The site on this target posed a mixed chemical problem. A glycine-rich loop offered little side chain to grip but plenty of exposed backbone, and around it lay basic residues, a few acidic ones and only small greasy patches. A binder therefore had to combine polar groups with well-fitted apolar ones. The target was a GCN5 family acetyltransferase from Pseudomonadota, and the binder was an 86-residue helical minibinder. Structures and outcomes alike were computed, not measured: the effect of each sequence change was inferred from a structure prediction model's own assessment of the interface.

Target sequence: MSIVQIRTATEQEARDVGARLRCFNYAAIGEYESQPVWLVARNGQGEVVGGLNSYVMMQWLSINVLWVAEEARGAGLGSRLLIDAEARARELGAHSACLDTFEWQAAPFYARHGYAEFGRLQDFPVGSFRLYMSKKL

Starting binder sequence: SDYFEALANALRAQGPDGEEFLAALERLREAYERGDREGAREALLDIMDFIDDEDFEDLIEHVFPDEEALQAFMQALYALYYEVNQ

The two are predicted to dock like this:
Amino acid sequence: MSIVQIRTATEQEARDVGARLRCFNYAAIGEYESQPVWLVARNGQGEVVGGLNSYVMMQWLSINVLWVAEEARGAGLGSRLLIDAEARARELGAHSACLDTFEWQAAPFYARHGYAEFGRLQDFPVGSFRLYMSKKL
Amino acid sequence: SDYFEALANALRAQGPDGEEFLAALERLREAYERGDREGAREALLDIMDFIDDEDFEDLIEHVFPDEEALQAFMQALYALYYEVNQ
């Protein structure tokens, strides 16, 4: 007698499940890869004072992190990181970019760079919101 | 040109912060006209630092008549940034 059981997965089992979904997607749209666009900025002492973590997949740049240390302000580092990531994403075939950001973060900064809000989640966290923004490259 | 002069006048009207931003724009123009790539890059970084600053939002609202004008300015900055960092 065959019984389907649901249990908490290991990390490897979760990765394997993800791989199966990816195979299903490959059948629908062809093979694709997630290509990292990782940038760091270091000061003259070699310390990391800013960075950008993102990836290109399905012709979209997804920005996960953009951060600049307060002491590193004064050289346009946030704009430089964003612009460089977008340029690299275009080289990797991206036609658009997207990100999310919290209410207390820098939505006006992204808006100045041509990002527009297309959605938000209320009470994420409770009492605040999370914005989703996109830009055509 | 006439466009630059209109922008300069709007910036001068915003007091010390506007004059500082204008000074960076003038350094960029002068460096670019004489082929000084490093000077142009340095001026662009100063301009981008203004753009990064949250307190700059009020200055932008008074200098650019609408979002289209701001984005046209940003597109020009992007083009220059790509050029000087080749």

The target's loop ran from R73 to G76 and led into a helix carrying L77, G78, S79, R80, I83 and D84. R112 and H113 lay alongside, with K135 on a nearby strand. In the starting model, binder helix 3 (L45, M48, D49, I51, D52) covered the loop and the start of that helix. Helix 4 (E57, I60) faced R112, and helix 5 (Q71, M74, Y78, Y81, Y82) ran past R112, H113 and I83.

## Positions 70 and 74

The first mutant combined L70->I and M74->E on binder helix 5. Per the model, the pair probably lowered affinity for the target by a large margin, so the starting design remained the current lead. L70 had made slight contact with target R112, and M74 had rested against H113. The mutant gave no reliable docked arrangement, so its contacts could not explain the fall. Replacing apolar M74 with a charged residue may have contributed.

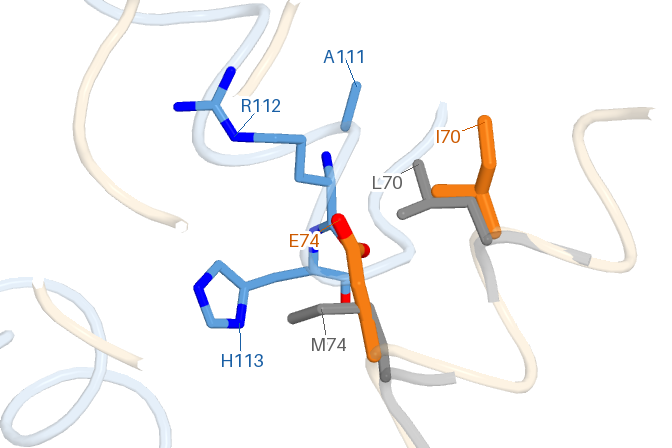
L70->I and M74->E, laid onto the earlier design's pose, with old side chains gray, new ones orange and target residues A111, R112 and H113 blue. Here and below, any dashes link polar atoms that lie close in one sampled model; the description keeps to bonds found in a majority of the models.

## Position 48

The next mutant carried M48->L, on binder helix 3. According to the structural model, this edit increased binding to the target, and L48 was carried forward. M48 had lain against target S79 and I83; L48 kept only the S79 contact, while binder Y81 gained one with D84. The contacts at position 48 itself did not account for the gain, though leucine's stiffer apolar side chain may have suited the spot.

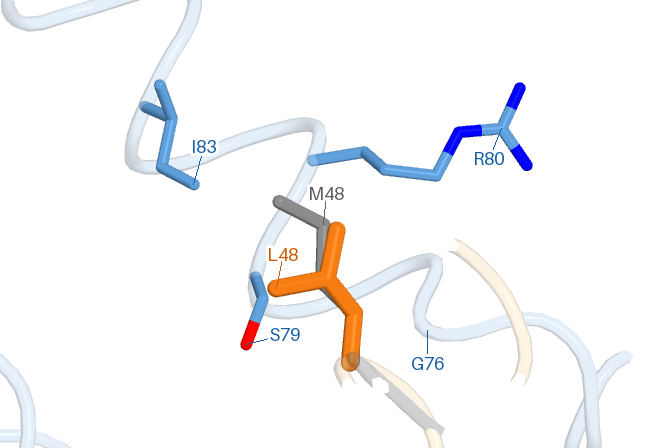
M48->L beside target residues G76, S79, R80 and I83.

## Positions 45 and 51

Two helix 3 edits came together: L45->Y and I51->V. Under this variant, interaction with the target was predicted to be strongly favoured, and both edits entered the current lead. L45 had touched target R80; Y45 covered both A75 and R80. Residue 51 kept its backbone hydrogen bond to R112, while its side chain moved from H113 to R112. Tyrosine's broader aromatic surface may have helped, but the edits were not separated.

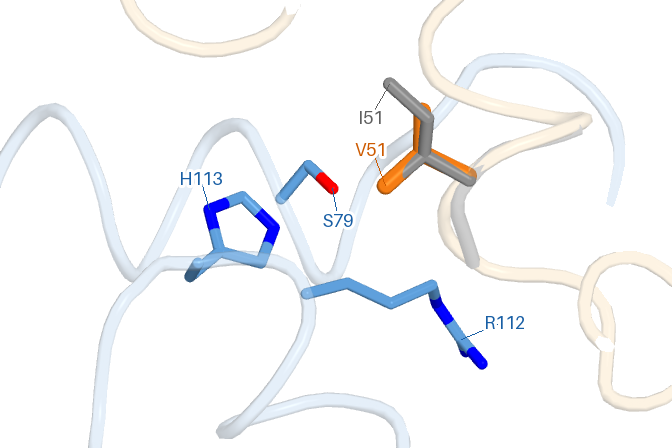
I51->V beside target residues S79, R112 and H113.

## Positions 67 and 78

This mutant joined E67->D and Y78->F, both on binder helix 5. Per the model, the pair probably lowered affinity for the target greatly, and neither edit was kept. E67 lost a marginal contact with A111. F78 still lay against target I83 and H113 but lost Y78's hydrogen bonds to E86, H113 and K135. Contacts from binder I60 and Q71 to the 111–112 stretch also disappeared. The missing hydroxyl probably mattered, although E67->D could have contributed.

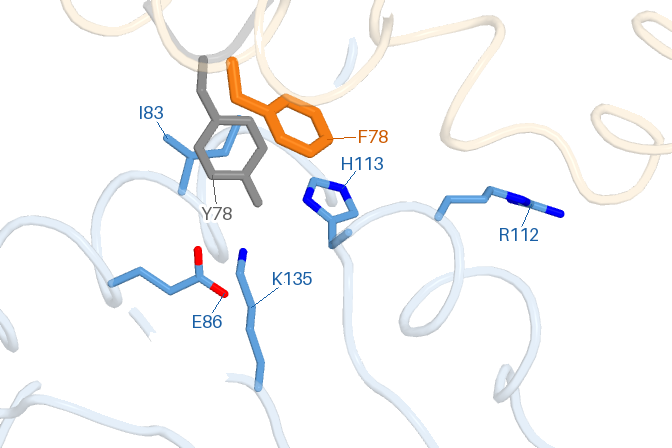
Y78->F beside target residues I83, E86, R112, H113 and K135.

## Positions 56 and 74

F56->V, in the loop after binder helix 3, was paired with M74->H on helix 5. According to the structural model, the two edits decreased binding to the target by a wide margin, and the current lead stood. F56 had covered target R112, and M74 had touched R112 and H113. No trustworthy pose emerged for the mutant. One plausible factor was the loss of apolar surface at both positions.

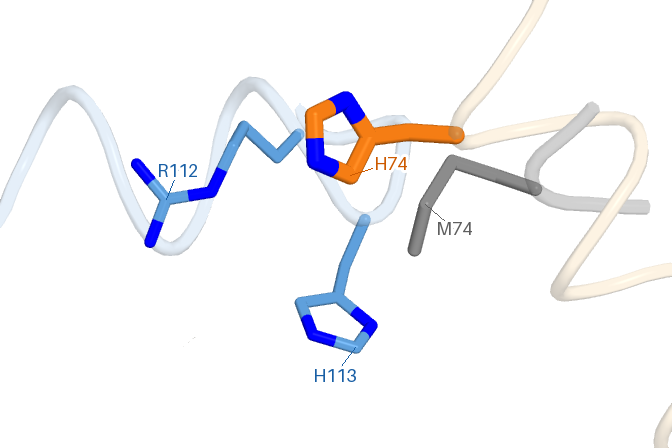
M74->H beside target residues R112 and H113.

## Positions 71 and 82

Here Q71->D and Y82->G were made together on binder helix 5. Under this variant, interaction with the target was predicted to be disfavoured, and the current lead was unchanged. The Q71 side chain had bonded to the backbone of target A111 and R112, and Y82 had lain against I83 and A87. Both residues lost their target contacts, and M74 lost R112. Glycine, having no side chain, could not replace tyrosine's surface; the share due to Q71->D was unresolved.

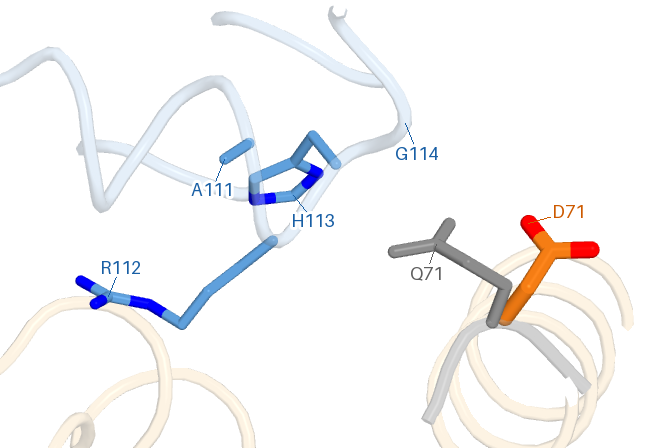
Q71->D beside target residues A111, R112, H113 and G114.

## Position 78

Y78->K was tested alone on binder helix 5. Per the model, it probably lowered affinity for the target, and Y78 was retained. The tyrosine had lain against I83 and H113 and hydrogen-bonded to E86, H113 and K135. K78 kept only the I83 contact and placed its positive charge close to target K135. Like-charge repulsion, along with the lost hydrogen bonds, probably explained the drop.

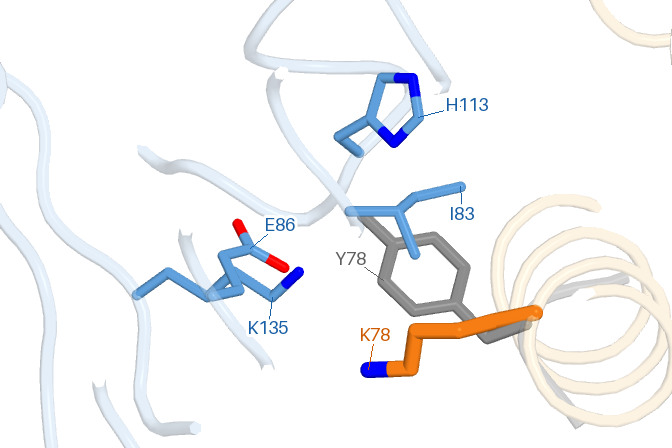
Y78->K beside target residues I83, E86, H113 and K135.

## Positions 45 and 56

This mutant combined Y45->K on binder helix 3 with F56->H in the following loop. According to the structural model, the edits decreased binding to the target severely, and both were dropped. Y45 had covered target A75 and R80, and F56 had covered R112. The mutant's placement was too uncertain to read. Lysine would have brought positive charge towards basic R80, a possible but unproven cause.

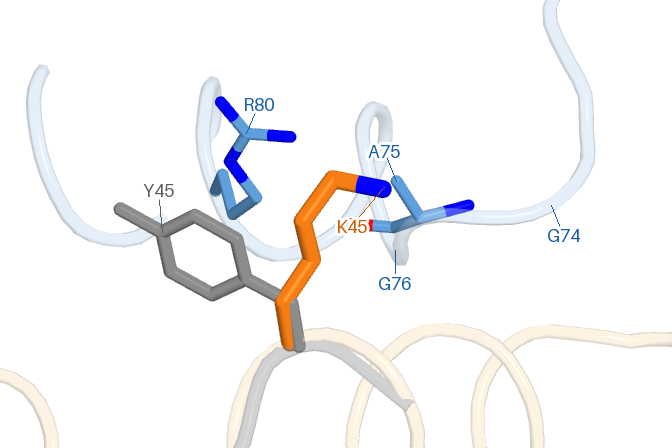
Y45->K, laid onto the earlier design's pose, beside target residues G74, A75, G76 and R80.

## Position 52, histidine

D52->H changed a single residue on binder helix 3. Under this variant, interaction with the target was predicted to be strongly disfavoured, so D52 stayed. Its side chain had hydrogen-bonded to the backbone of L77, G78 and S79 and to the S79 side chain, while resting against G76 and G78. The mutant had no dependable pose. Histidine lacks aspartate's negative charge and is bulkier, either of which may have disrupted this polar fit.

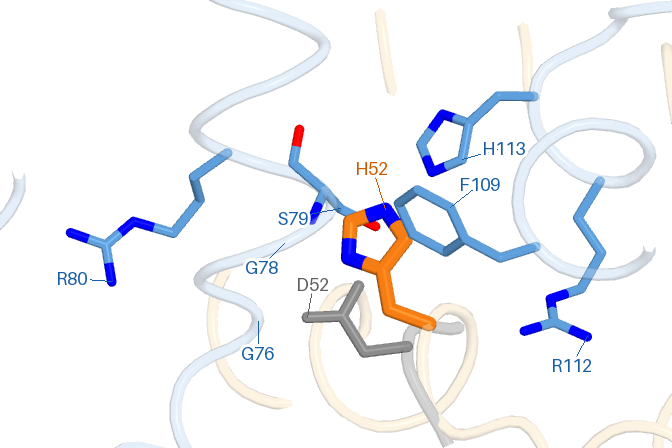
D52->H, laid onto the earlier design's pose, beside target residues G76, G78, S79, R80, F109, R112 and H113.

## Positions 53 and 54

D53->P and E54->Q were made together in the loop after binder helix 3. Per the model, they probably lowered affinity for the target by a large margin, and the current lead stood. D53 had only grazed target R112, whereas P53 touched P108, F109 and R112. E54 had no steady contact before or after. Meanwhile D49 lost hydrogen bonds to the backbone of G74 and A75, and V51 lost its side-chain contact with R112. Proline's rigidity may have disturbed the neighbouring helix.

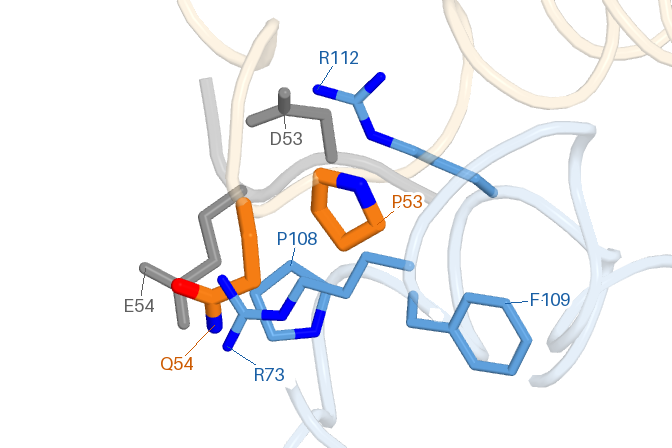
D53->P and E54->Q beside target residues R73, P108, F109 and R112.

## Position 51

V51->D was tested alone on binder helix 3. According to the structural model, it decreased binding to the target greatly, and V51 was kept. V51 had rested against R112 and made a backbone hydrogen bond to it. D51 kept that bond and added a salt bridge with R112 and hydrogen bonds to S79 and H113. These apparent gains did not explain the loss; a cost of placing charge in an apolar position was one possibility.

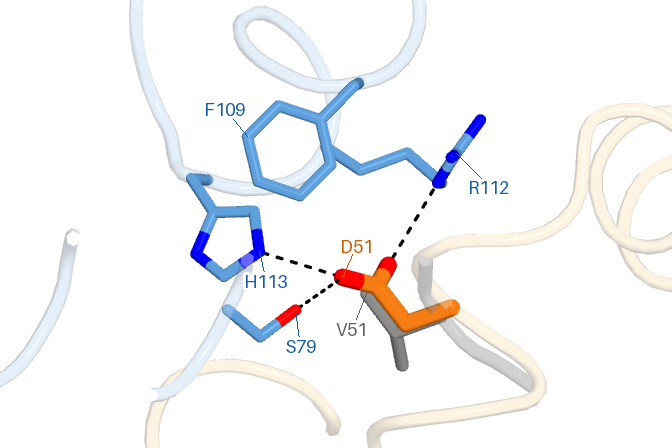
V51->D beside target residues S79, F109, R112 and H113.

## Positions 57 and 71

The next mutant paired E57->D on binder helix 4 with Q71->N on helix 5. Under this variant, interaction with the target was predicted to be essentially unaffected, and the current lead was left as it was. D57 preserved the salt bridge with target R112 but lost E57's contact with P108. N71 lost the bonds to the backbone of A111 and R112, and I60 came away from R112. The retained acid may have cushioned these losses.

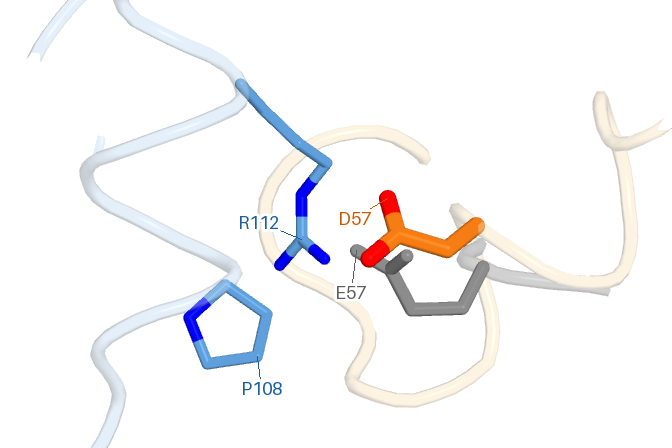
E57->D beside target residues P108 and R112.

## Positions 60 and 74

I60->D on binder helix 4 accompanied M74->L on helix 5. Per the model, the pair probably lowered affinity for the target sharply, and neither edit was adopted. I60 had lain against R112, and M74 against R112 and H113; both replacements merely grazed R112. E57 lost its salt bridge with R112, and Y78 its hydrogen bond to E86. Lost apolar contact probably contributed, but the edits could not be judged separately.

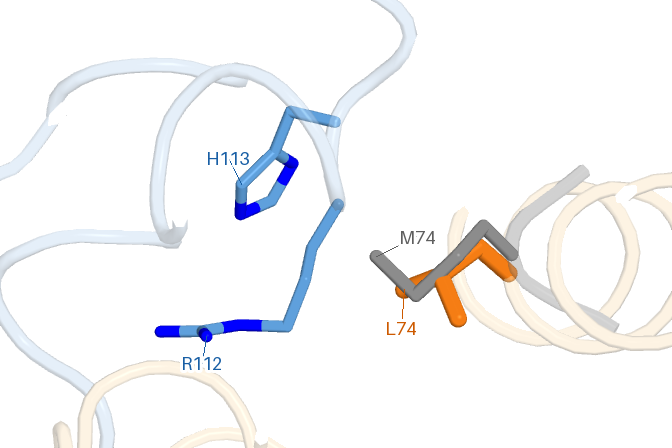
M74->L beside target residues R112 and H113.

## Position 52, asparagine

D52->N replaced the same helix 3 aspartate with its neutral counterpart of similar size. According to the structural model, it decreased binding to the target by a wide margin, and D52 was retained. N52 still touched G76 and bonded to S79, and its backbone gained a hydrogen bond to R112. It lost the bonds to the backbone of L77 and G78. The negative charge therefore seemed important, consistent with the histidine result.

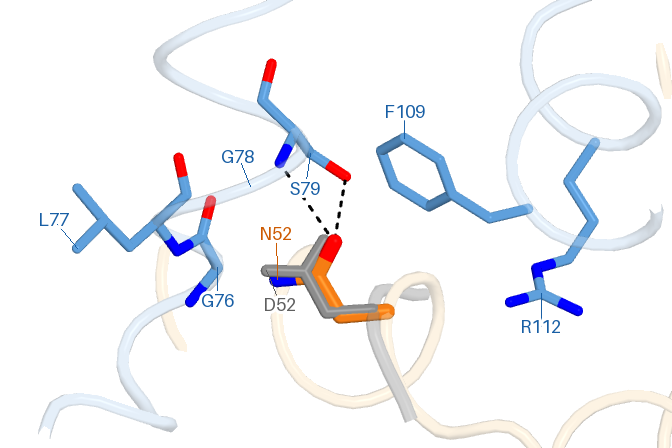
D52->N beside target residues G76, L77, G78, S79, F109 and R112.

## Positions 49 and 53

D49->K on binder helix 3 was combined with D53->N in the next loop. Under this variant, interaction with the target was predicted to be strongly disfavoured, and the current lead stood. The D49 side chain had bonded to the backbone of G74, A75 and G76; K49 only touched A75. N53 gained contact with G74, but D52 lost G78 and F56 lost R112. Reversing the charge at position 49 was a likely contributor, though D53->N was not isolated.

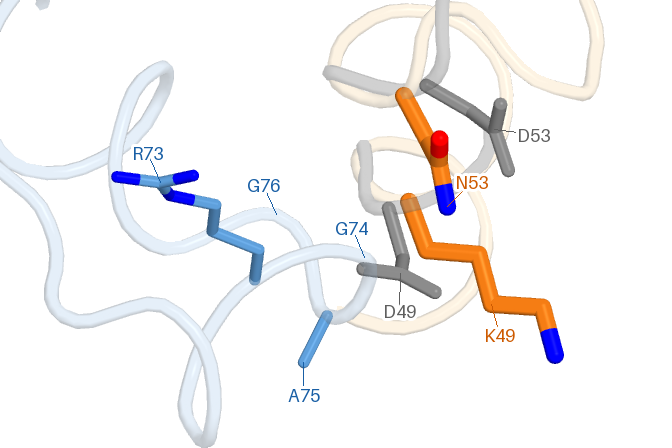
D49->K and D53->N beside target residues R73, G74, A75 and G76.

## Positions 9 and 54

N9->A on binder helix 1 was joined with E54->Y in the loop after helix 3. Per the model, the pair probably lowered affinity for the target, and neither edit was kept. Neither position held a steady target contact before or after, so the contacts offered no explanation.

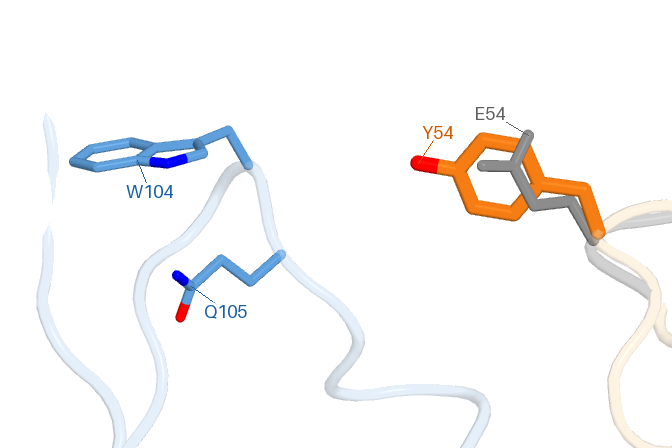
E54->Y beside target residues W104 and Q105.

## Position 46

D46->Y was made alone on binder helix 3. According to the structural model, it left binding to the target about the same, and D46 stayed in the current lead. Both side chains only skimmed target G74, which fitted the flat result: this position appeared peripheral.

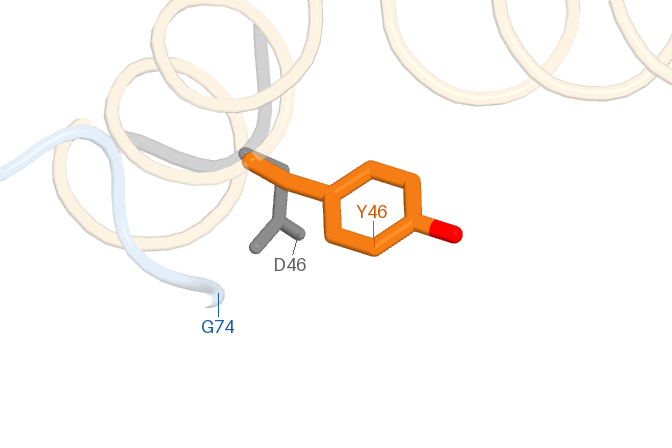
D46->Y beside target residue G74.

## Positions 57 and 60

The last mutant paired E57->D with I60->F, both on binder helix 4. Under this variant, interaction with the target was predicted to be favoured, and both edits were carried forward. D57 kept E57's contact with P108 and salt bridge with R112, and F60 still covered R112. Phenylalanine's larger aromatic surface may have suited the arginine, but the contact pattern did not change, and I60->F was not tested alone.

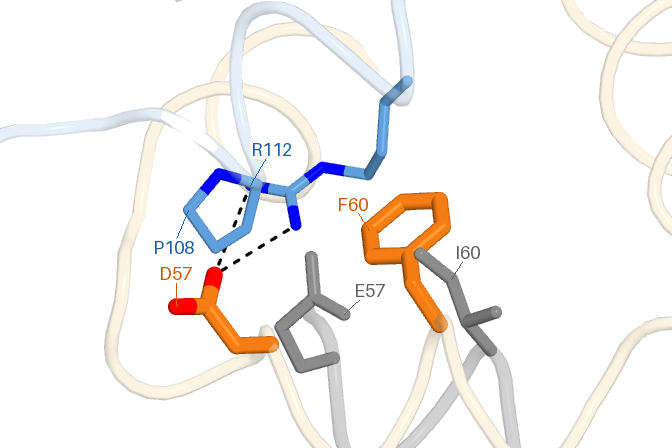
E57->D and I60->F beside target residues P108 and R112.

## The best design and its lessons

This last mutant was the overall best, with a large predicted improvement over the start. It carried L45->Y, M48->L, I51->V, E57->D and I60->F.

Final binder sequence: SDYFEALANALRAQGPDGEEFLAALERLREAYERGDREGAREALYDILDFVDDEDFDDLFEHVFPDEEALQAFMQALYALYYEVNQ

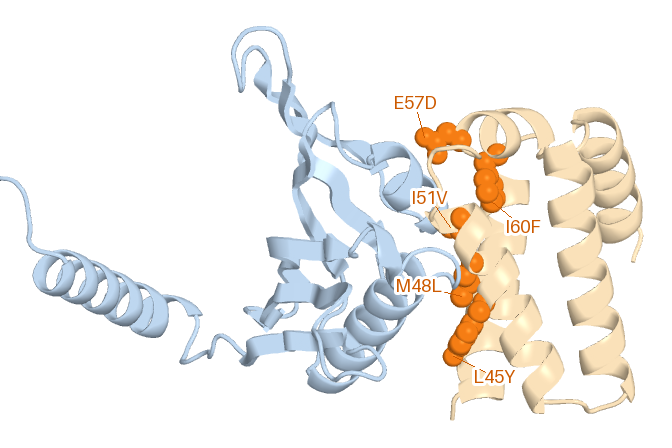
The whole final complex, with the target pale blue, the binder pale orange and the side chains that differ from the start shown as orange spheres.

The predictions favoured a binder that met the glycine-rich loop with acids. D52 had the clearest case: neither asparagine nor histidine sufficed. D49 probably also needed its negative charge, though its lysine edit came with another. At position 78, tyrosine combined apolar contact with hydrogen bonds. Lysine alone was worse, and phenylalanine fell sharply alongside E67->D.

Around R112, the predictions favoured an acid at position 57, where aspartate appeared acceptable, and apolar side chains at 51 and 60. Aspartate at 51 was harmful by itself despite its new salt bridge, so an added polar contact was no guarantee of a gain. Phenylalanine at 60 was promising but tested only with E57->D. Leucine at 48 was supported on its own, and tyrosine at 45 only in company. F56 and M74 were best left alone, since every mutant that changed them fell sharply, always with a second edit present.

The evidence at Q71 was mixed: its loss accompanied both a decline and a neutral result. The predictions advised against lysine near R80 or K135, and cautioned against proline at 53. Whether any of these designs truly binds remained unknown.